Minibinder designs against dual specificity protein phosphatase 5

The target is the tyrosine-protein phosphatase domain of human dual specificity protein phosphatase 5.

Target sequence: GPVEILPFLYLGSAYHASKCEFLANLHITALLNVSRRTSEACATHLHYKWIPVEDSHTADISSHFQEAIDFIDCVREKGGKVLVHCEAGISRSPTICMAYLMKTKQFRLKEAFDYIKQRRSMVSPNFGFMGQLLQYESEILP

Starting binder, the first template: SKAEARRLRKMLRILKAWTKDQLAINTMASLTLIERMFRFVESLLPGDSPEAREIRRFMKRTLREVRRLKAQ

Computed backbone of the complex, before any changes:
């Protein structure tokens, strides 16, 4: 199933996002979809945001980091829980979760990567995304 | 293990493709990004295996080229 990154922040795949009863049992109140496809069996009763991003080393994901972080923080402030997902939960959605940890917890890239990897071992952002996270690290850390 | 060897060979293939793209951009920023990525990749590598040594050799050769490009 989806994995808990923080009490209000879950990481998973499009499959996990399609399982409405499972999401309800976890008390998920929002979906953040970071994939090219929108297929929202559960969207009618969840706060939903779609950020279309292709999983390729040339795709631009970092220009969306603040938008994604703001959505996650909004859900947290309202006492809710968000599932951040893409197709496989391997590259795009972990990148967003890493950006969140780096910005809000002041993690360096390696710390964020290790934290996520410990919780979902198959995580492997593509190298374009890792490069964008490295550039982001320089922007947000002293 | 066989699974780790396959993972490292895939990592090298992808790292080479990404690195080629950054070298083609050939700006101070893209070249510095290669250096930073290689430090991160080194932190992921196991201590000693044929595949890890191959990745390290690729990174070493590439860093020589990066230094040359930054000097021009």
């Amino acid at each position: 199933g989806p994995v808990e990154i923080l009490p209000f922040l879950y990481l998973g795949s499009a499959y996990h996002a399609s399982k409405c009863e499972f999401l309800a049992n976890l008390h998920i109140t929002a979906l953040l979809n970071v994939s090219r496809r929108t297929s929202e069996a559960c969207a009618t009763h969840l706060h939903y945001k779609w950020i279309p991003v292709e999983d390729s080393h040339t795709a631009d994901i970092s220009s969306h980091f603040q938008e994604a972080i703001d959505f996650i923080d909004c859900v947290r402030e309202k006492g809710g829980k968000v599932l951040v997902h893409c197709e496989a939960g391997i590259s795009r959605s972990p990148t967003i979760c890493m950006a969140y940890l780096m910005k809000t917890k002041q993690f360096r890239l390696k710390e964020a990567f290790d934290y996520i990897k410990q919780r979902r071992s198959m995580v492997s952002p593509n190298f374009g995304f890792m490069g964008q996270l490295l550039q982001y690290e320089s922007e947000i850390l002293p | 293990s066989k699974a780790e060897a396959r993972r490292l060979r895939k990592m090298l293939r992808i790292l080479k493709a990404w690195t080629k793209d950054q070298l083609a951009i050939n700006t101070m920023a893209s070249l510095t990004l290669i250096e930073r990525m290689f430090r991160f990749v080194e932190s992921l590598l196991p201590g000693d295996s044929p595949e890890a040594r191959e990745i390290r050799r690729f990174m070493k050769r590439t860093l020589r080229e990066v230094r040359r490009l930054k000097a021009q």

All structures and outcomes here come from computation, not measurement.

The first design carries L15->I/W18->N/D21->Q/R36->T. In the template, L15 and W18 lie against target F127, W18 and D21 contact target H57, and R36 engages target L134, E137 and S138. The variant looks like a far worse predicted binder. It has no reliable pose, so the cause is uncertain, though losing the large indole and the salt bridge to E137 could both contribute.

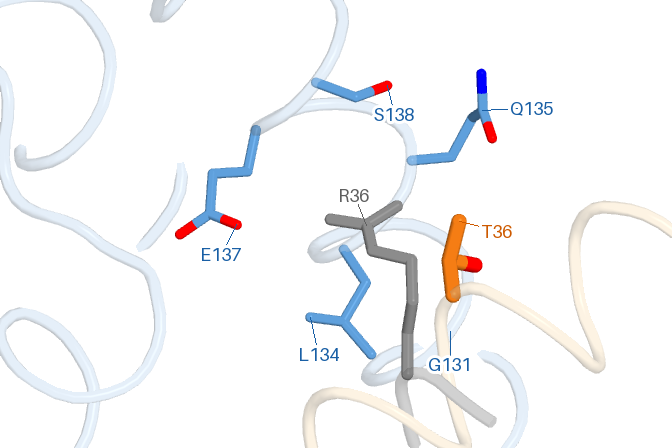
R36->T near target L134, E137 and S138, with the old side chain gray, the new one orange and target residues blue. Each close-up shows one of several predicted models, with close polar atoms joined by dashes; the discussion ignores those that don't recur across predictions.

W18->S/M37->W/F40->D/V41->F replaces three residues that touch target F127, along with F40, which covers target L109, K110, F113 and M130. Once these are in the sequence, affinity is expected to be much lower. The binder's placement is uncertain. Charge on a largely nonpolar patch, crowding and loss of the indole at 18 are all possible causes.

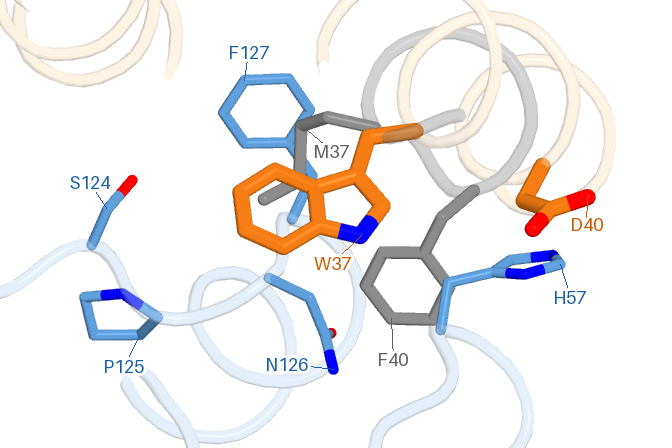
M37->W/F40->D with target H57, P125 and F127, the old binder overlaid on the new pose.

In M11->F/K16->Q/T19->V/R39->D, only M11 starts with a steady contact, to target F127. Modelled binding remains comparable, and the template stays. F11 also meets F127, suggesting that either nonpolar side chain serves.

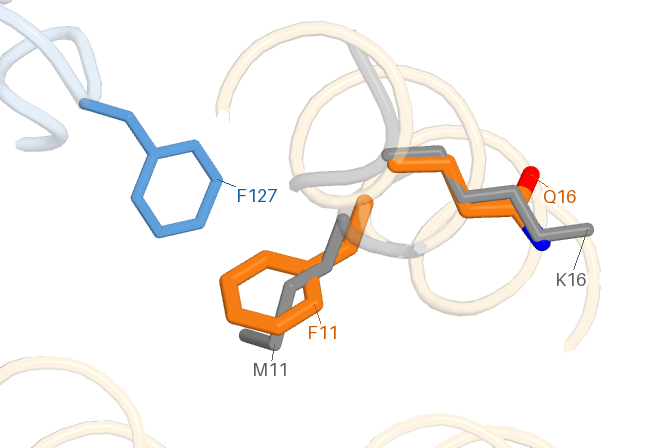
M11->F/K16->Q with target F127.

D21->Q/M37->V changes the aspartate that hydrogen-bonds to target H57 and the methionine that spans target F127, M130 and L134. When the pair is introduced, the predicted complex is much weaker. Q21 keeps the hydrogen bond, but V37 reaches only F127. Binder W18 also loses its hydrogen bond to the F127 backbone, and binder L33 loses target L134 and Q135. The short, branched valine probably underfills the interface and unsettles its neighbors.

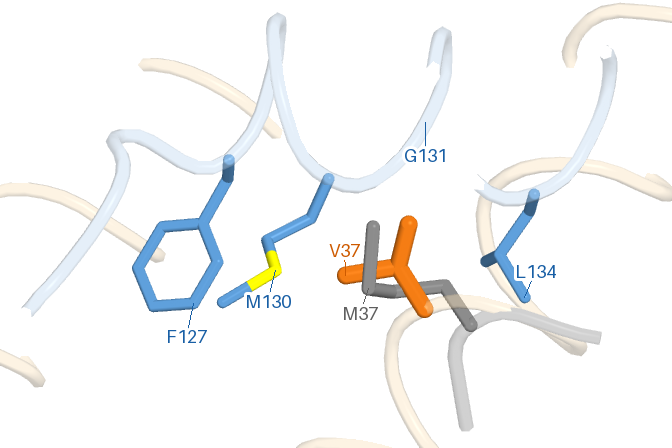
M37->V with target F127, M130 and L134.

D21->Q/M37->S alters the same contacts with target H57, F127, M130 and L134. Taken together, these appear to strongly disfavor predicted binding. No dependable pose emerges. A small polar serine would fill the nonpolar site poorly, although neither design separates position 37 from D21->Q.

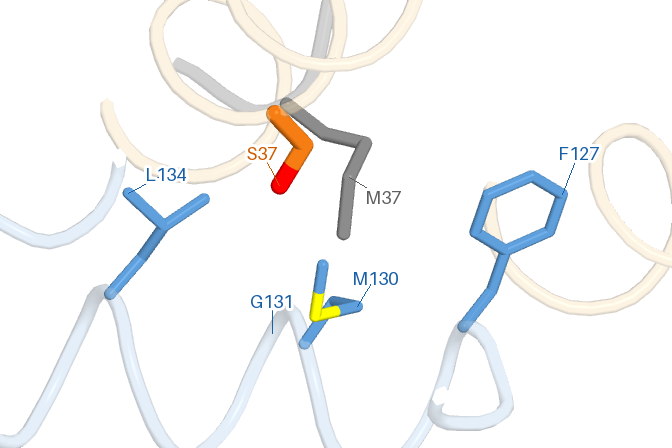
M37->S with target F127, M130 and L134.

I14->V/D21->L changes residues that contact target F127 and H57, respectively. The variant looks like a better predicted binder and becomes the template. V14 still rests on F127, while L21 only grazes target H57 and T58. The aspartate's hydrogen bond seems dispensable, but the contacts do not explain the gain.

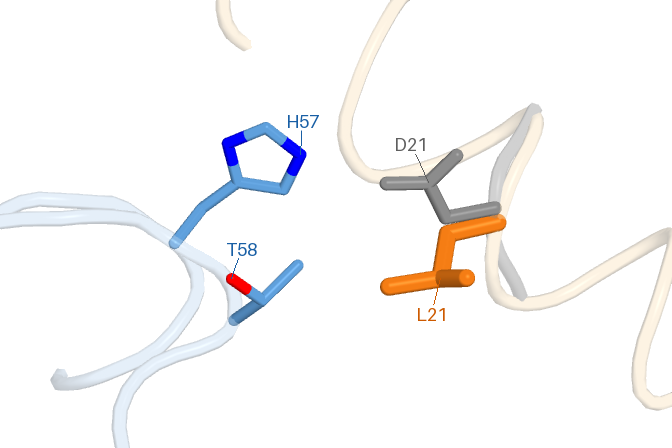
D21->L with target H57 and T58.

L21->Y/Q22->M/R67->K/A71->G replaces that grazing leucine and three residues with no steady target contact. With these in the sequence, expected affinity is higher, and all four carry forward. Y21 lies against target H57 and T58. Its broad ring may cover this loop better than leucine, though its effect is not isolated.

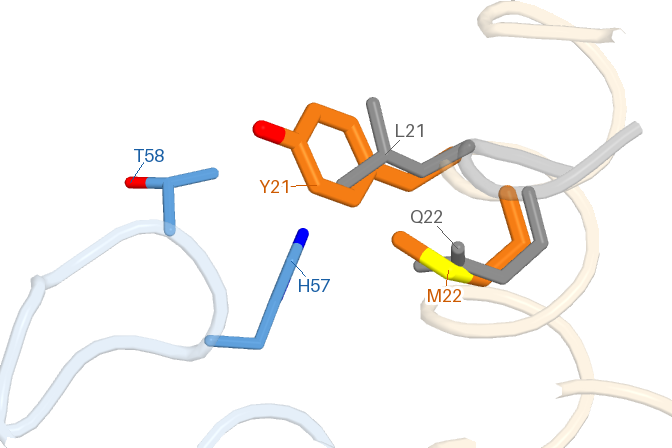
L21->Y/Q22->M with target H57 and T58.

In V14->K/R39->E, the old valine touches target F127 and the arginine has no lasting target partner. Computed binding improves, making this the template. K14 stays against F127, presumably through its aliphatic stem, E39 makes no steady contact, and binder W18 regains packing against target H57. Altered packing or charge distribution may help, but neither substitution can be credited alone.

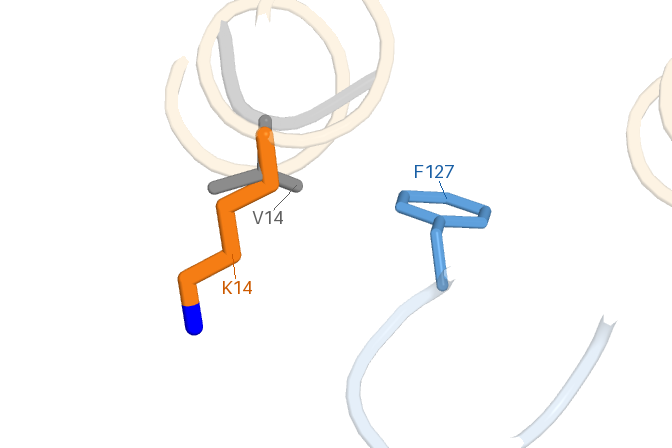
V14->K with target F127.

K14->L/L44->Q replaces the lysine on target F127 and a leucine on target K110 and F113. When these are introduced, the modelled complex is about as tight, and the template stays. L14 keeps F127 and Q44 keeps F113, while binder positions 40 and 44 both lose K110. Those contacts may matter little, unless the substitutions offset each other.

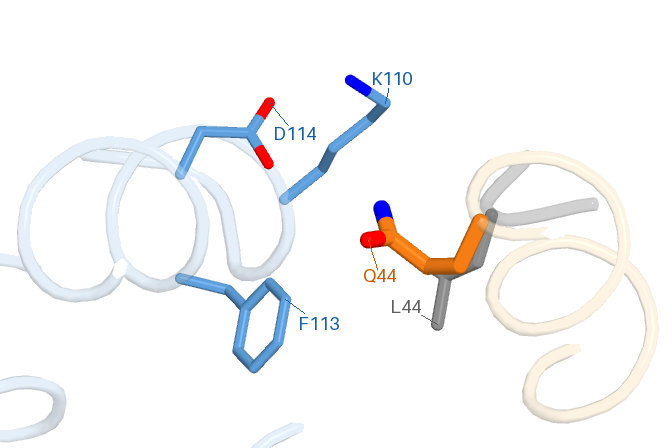
L44->Q with target K110, F113 and D114.

In A3->E/Y21->D/L31->F/K60->R, only Y21 has steady target partners, H57 and T58. The set appears binding-neutral in the prediction and is not kept. D21 hydrogen-bonds to H57, which may compensate for the lost ring packing.

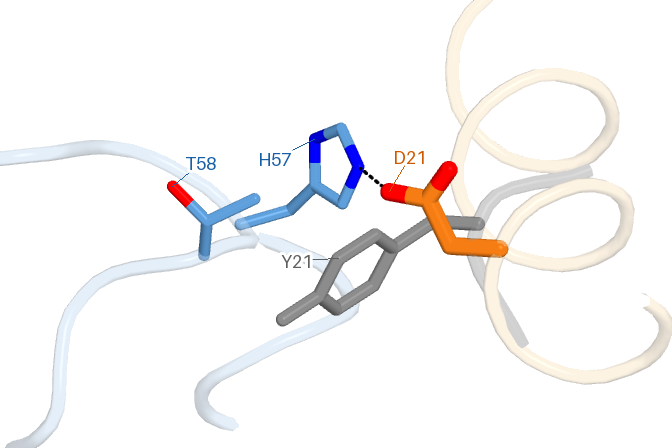
Y21->D with target H57 and T58.

Y21->F/M22->Q removes the hydroxyl from the ring on target H57 and T58 and restores a glutamine outside the interface. The variant looks like neither a better nor a worse predicted binder, so the template stays. F21 touches both loop residues, suggesting that the hydroxyl is unnecessary. Binder W18 loses its H57 packing and binder R36 comes near the like-charged target R108, without evident net cost.

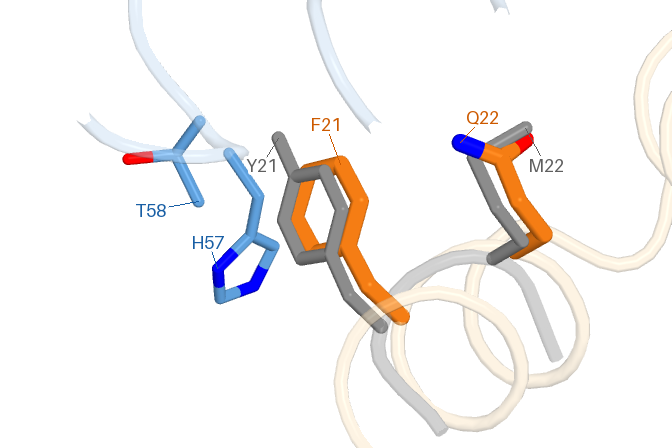
Y21->F/M22->Q with target H57 and T58.

Y21->D/M22->Q returns both positions to their starting residues, taking the ring off target H57 and T58. With the pair in place, expected affinity is essentially unchanged, and the template is retained. D21 again hydrogen-bonds to H57. Neither Y21 nor M22 seems essential in this background, although both arrived in an improved design.

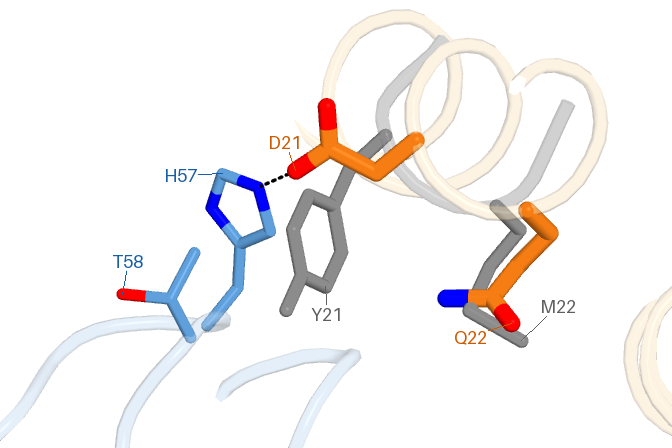
Y21->D/M22->Q with target H57 and T58.

Next comes A17->E/Y21->D/L44->F/R53->V. In the template, A17 brushes target H57, Y21 covers target H57 and T58, L44 meets target K110 and F113, and R53 has no steady target partner. Modelled binding remains comparable, and nothing carries forward. E17 still only brushes H57, D21 hydrogen-bonds to it, and binder W18 loses its packing there. F44 keeps only F113, again suggesting that position 44 need not reach K110.

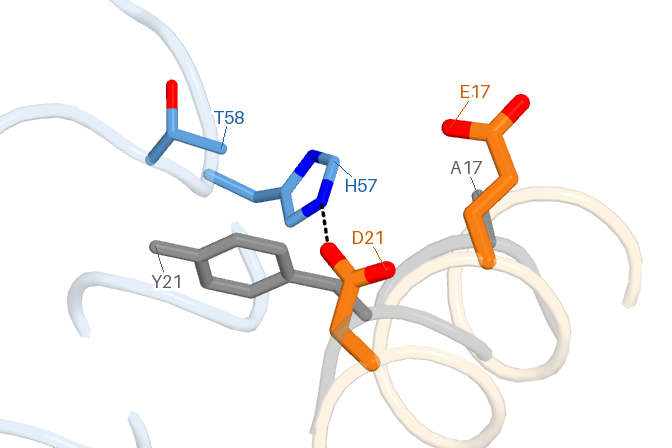
A17->E/Y21->D with target H57 and T58.

L15->F/L33->Y/R36->D/M37->A changes L15 on target F127 and three second-helix residues that together contact the target helix from F127 to S138. When these are introduced, the predicted complex is far weaker. Its pose is too uncertain to assign contacts. Alanine probably leaves a gap, aspartate may repel target E137, and the larger rings may fit poorly.

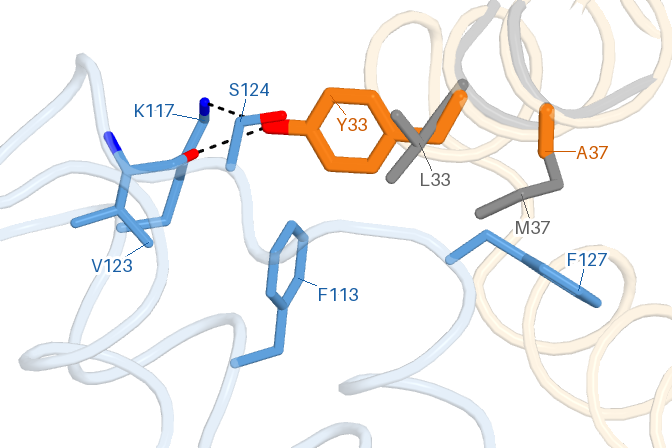
L33->Y/M37->A with target F113, K117 and F127, the old binder overlaid on the new pose.

L15->M/A17->N/W18->M/Y21->T changes first-helix residues that between them touch target F127, H57 and T58. Taken together, they appear to strongly disfavor computed binding. No reliable pose results. Since positions 17 and 21 tolerate other changes, losing the W18 ring and its hydrogen bond is a plausible cause, though L15->M may contribute.

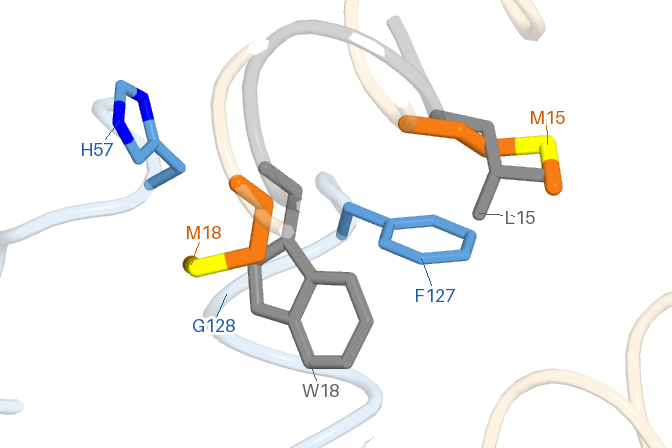
L15->M/W18->M with target H57, F127 and G128.

The best design is the template formed by V14->K/R39->E. It differs from the start by I14->K/D21->Y/Q22->M/R39->E/R67->K/A71->G and is predicted to bind far better, with a confidently modelled interface.

Final sequence: SKAEARRLRKMLRKLKAWTKYMLAINTMASLTLIERMFEFVESLLPGDSPEAREIRRFMKRTLREVKRLKGQ

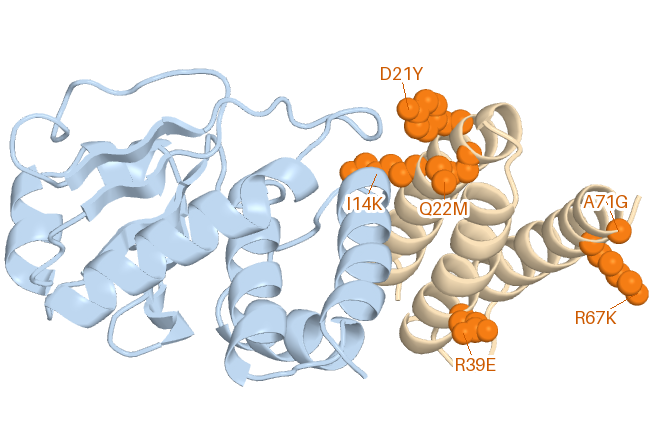
The final complex, with the target pale blue, the binder pale orange and side chains that differ from the start as orange spheres.

The predictions favor a binder that surrounds target F127 with nonpolar surface, supplied here by M11, L15, W18, M37, V41 and probably the stem of K14. They favor keeping tryptophan at 18, which both packs and hydrogen-bonds to the target backbone, and a long, flexible nonpolar side chain at 37 to reach target M130 and L134. Binder L33 and F40 extend the packing toward target Q135 and F113, while arginine at 36 pairs with target E137 and hydrogen-bonds to target S138. Support for each comes from contacts and combined substitutions only.

Binder positions 11, 14, 21 and 44 are more permissive, with an aromatic ring or an aspartate at 21 serving about equally against target H57. The predictions disfavor combinations that replace W18, shorten M37, or put an acidic residue at 36 or 40.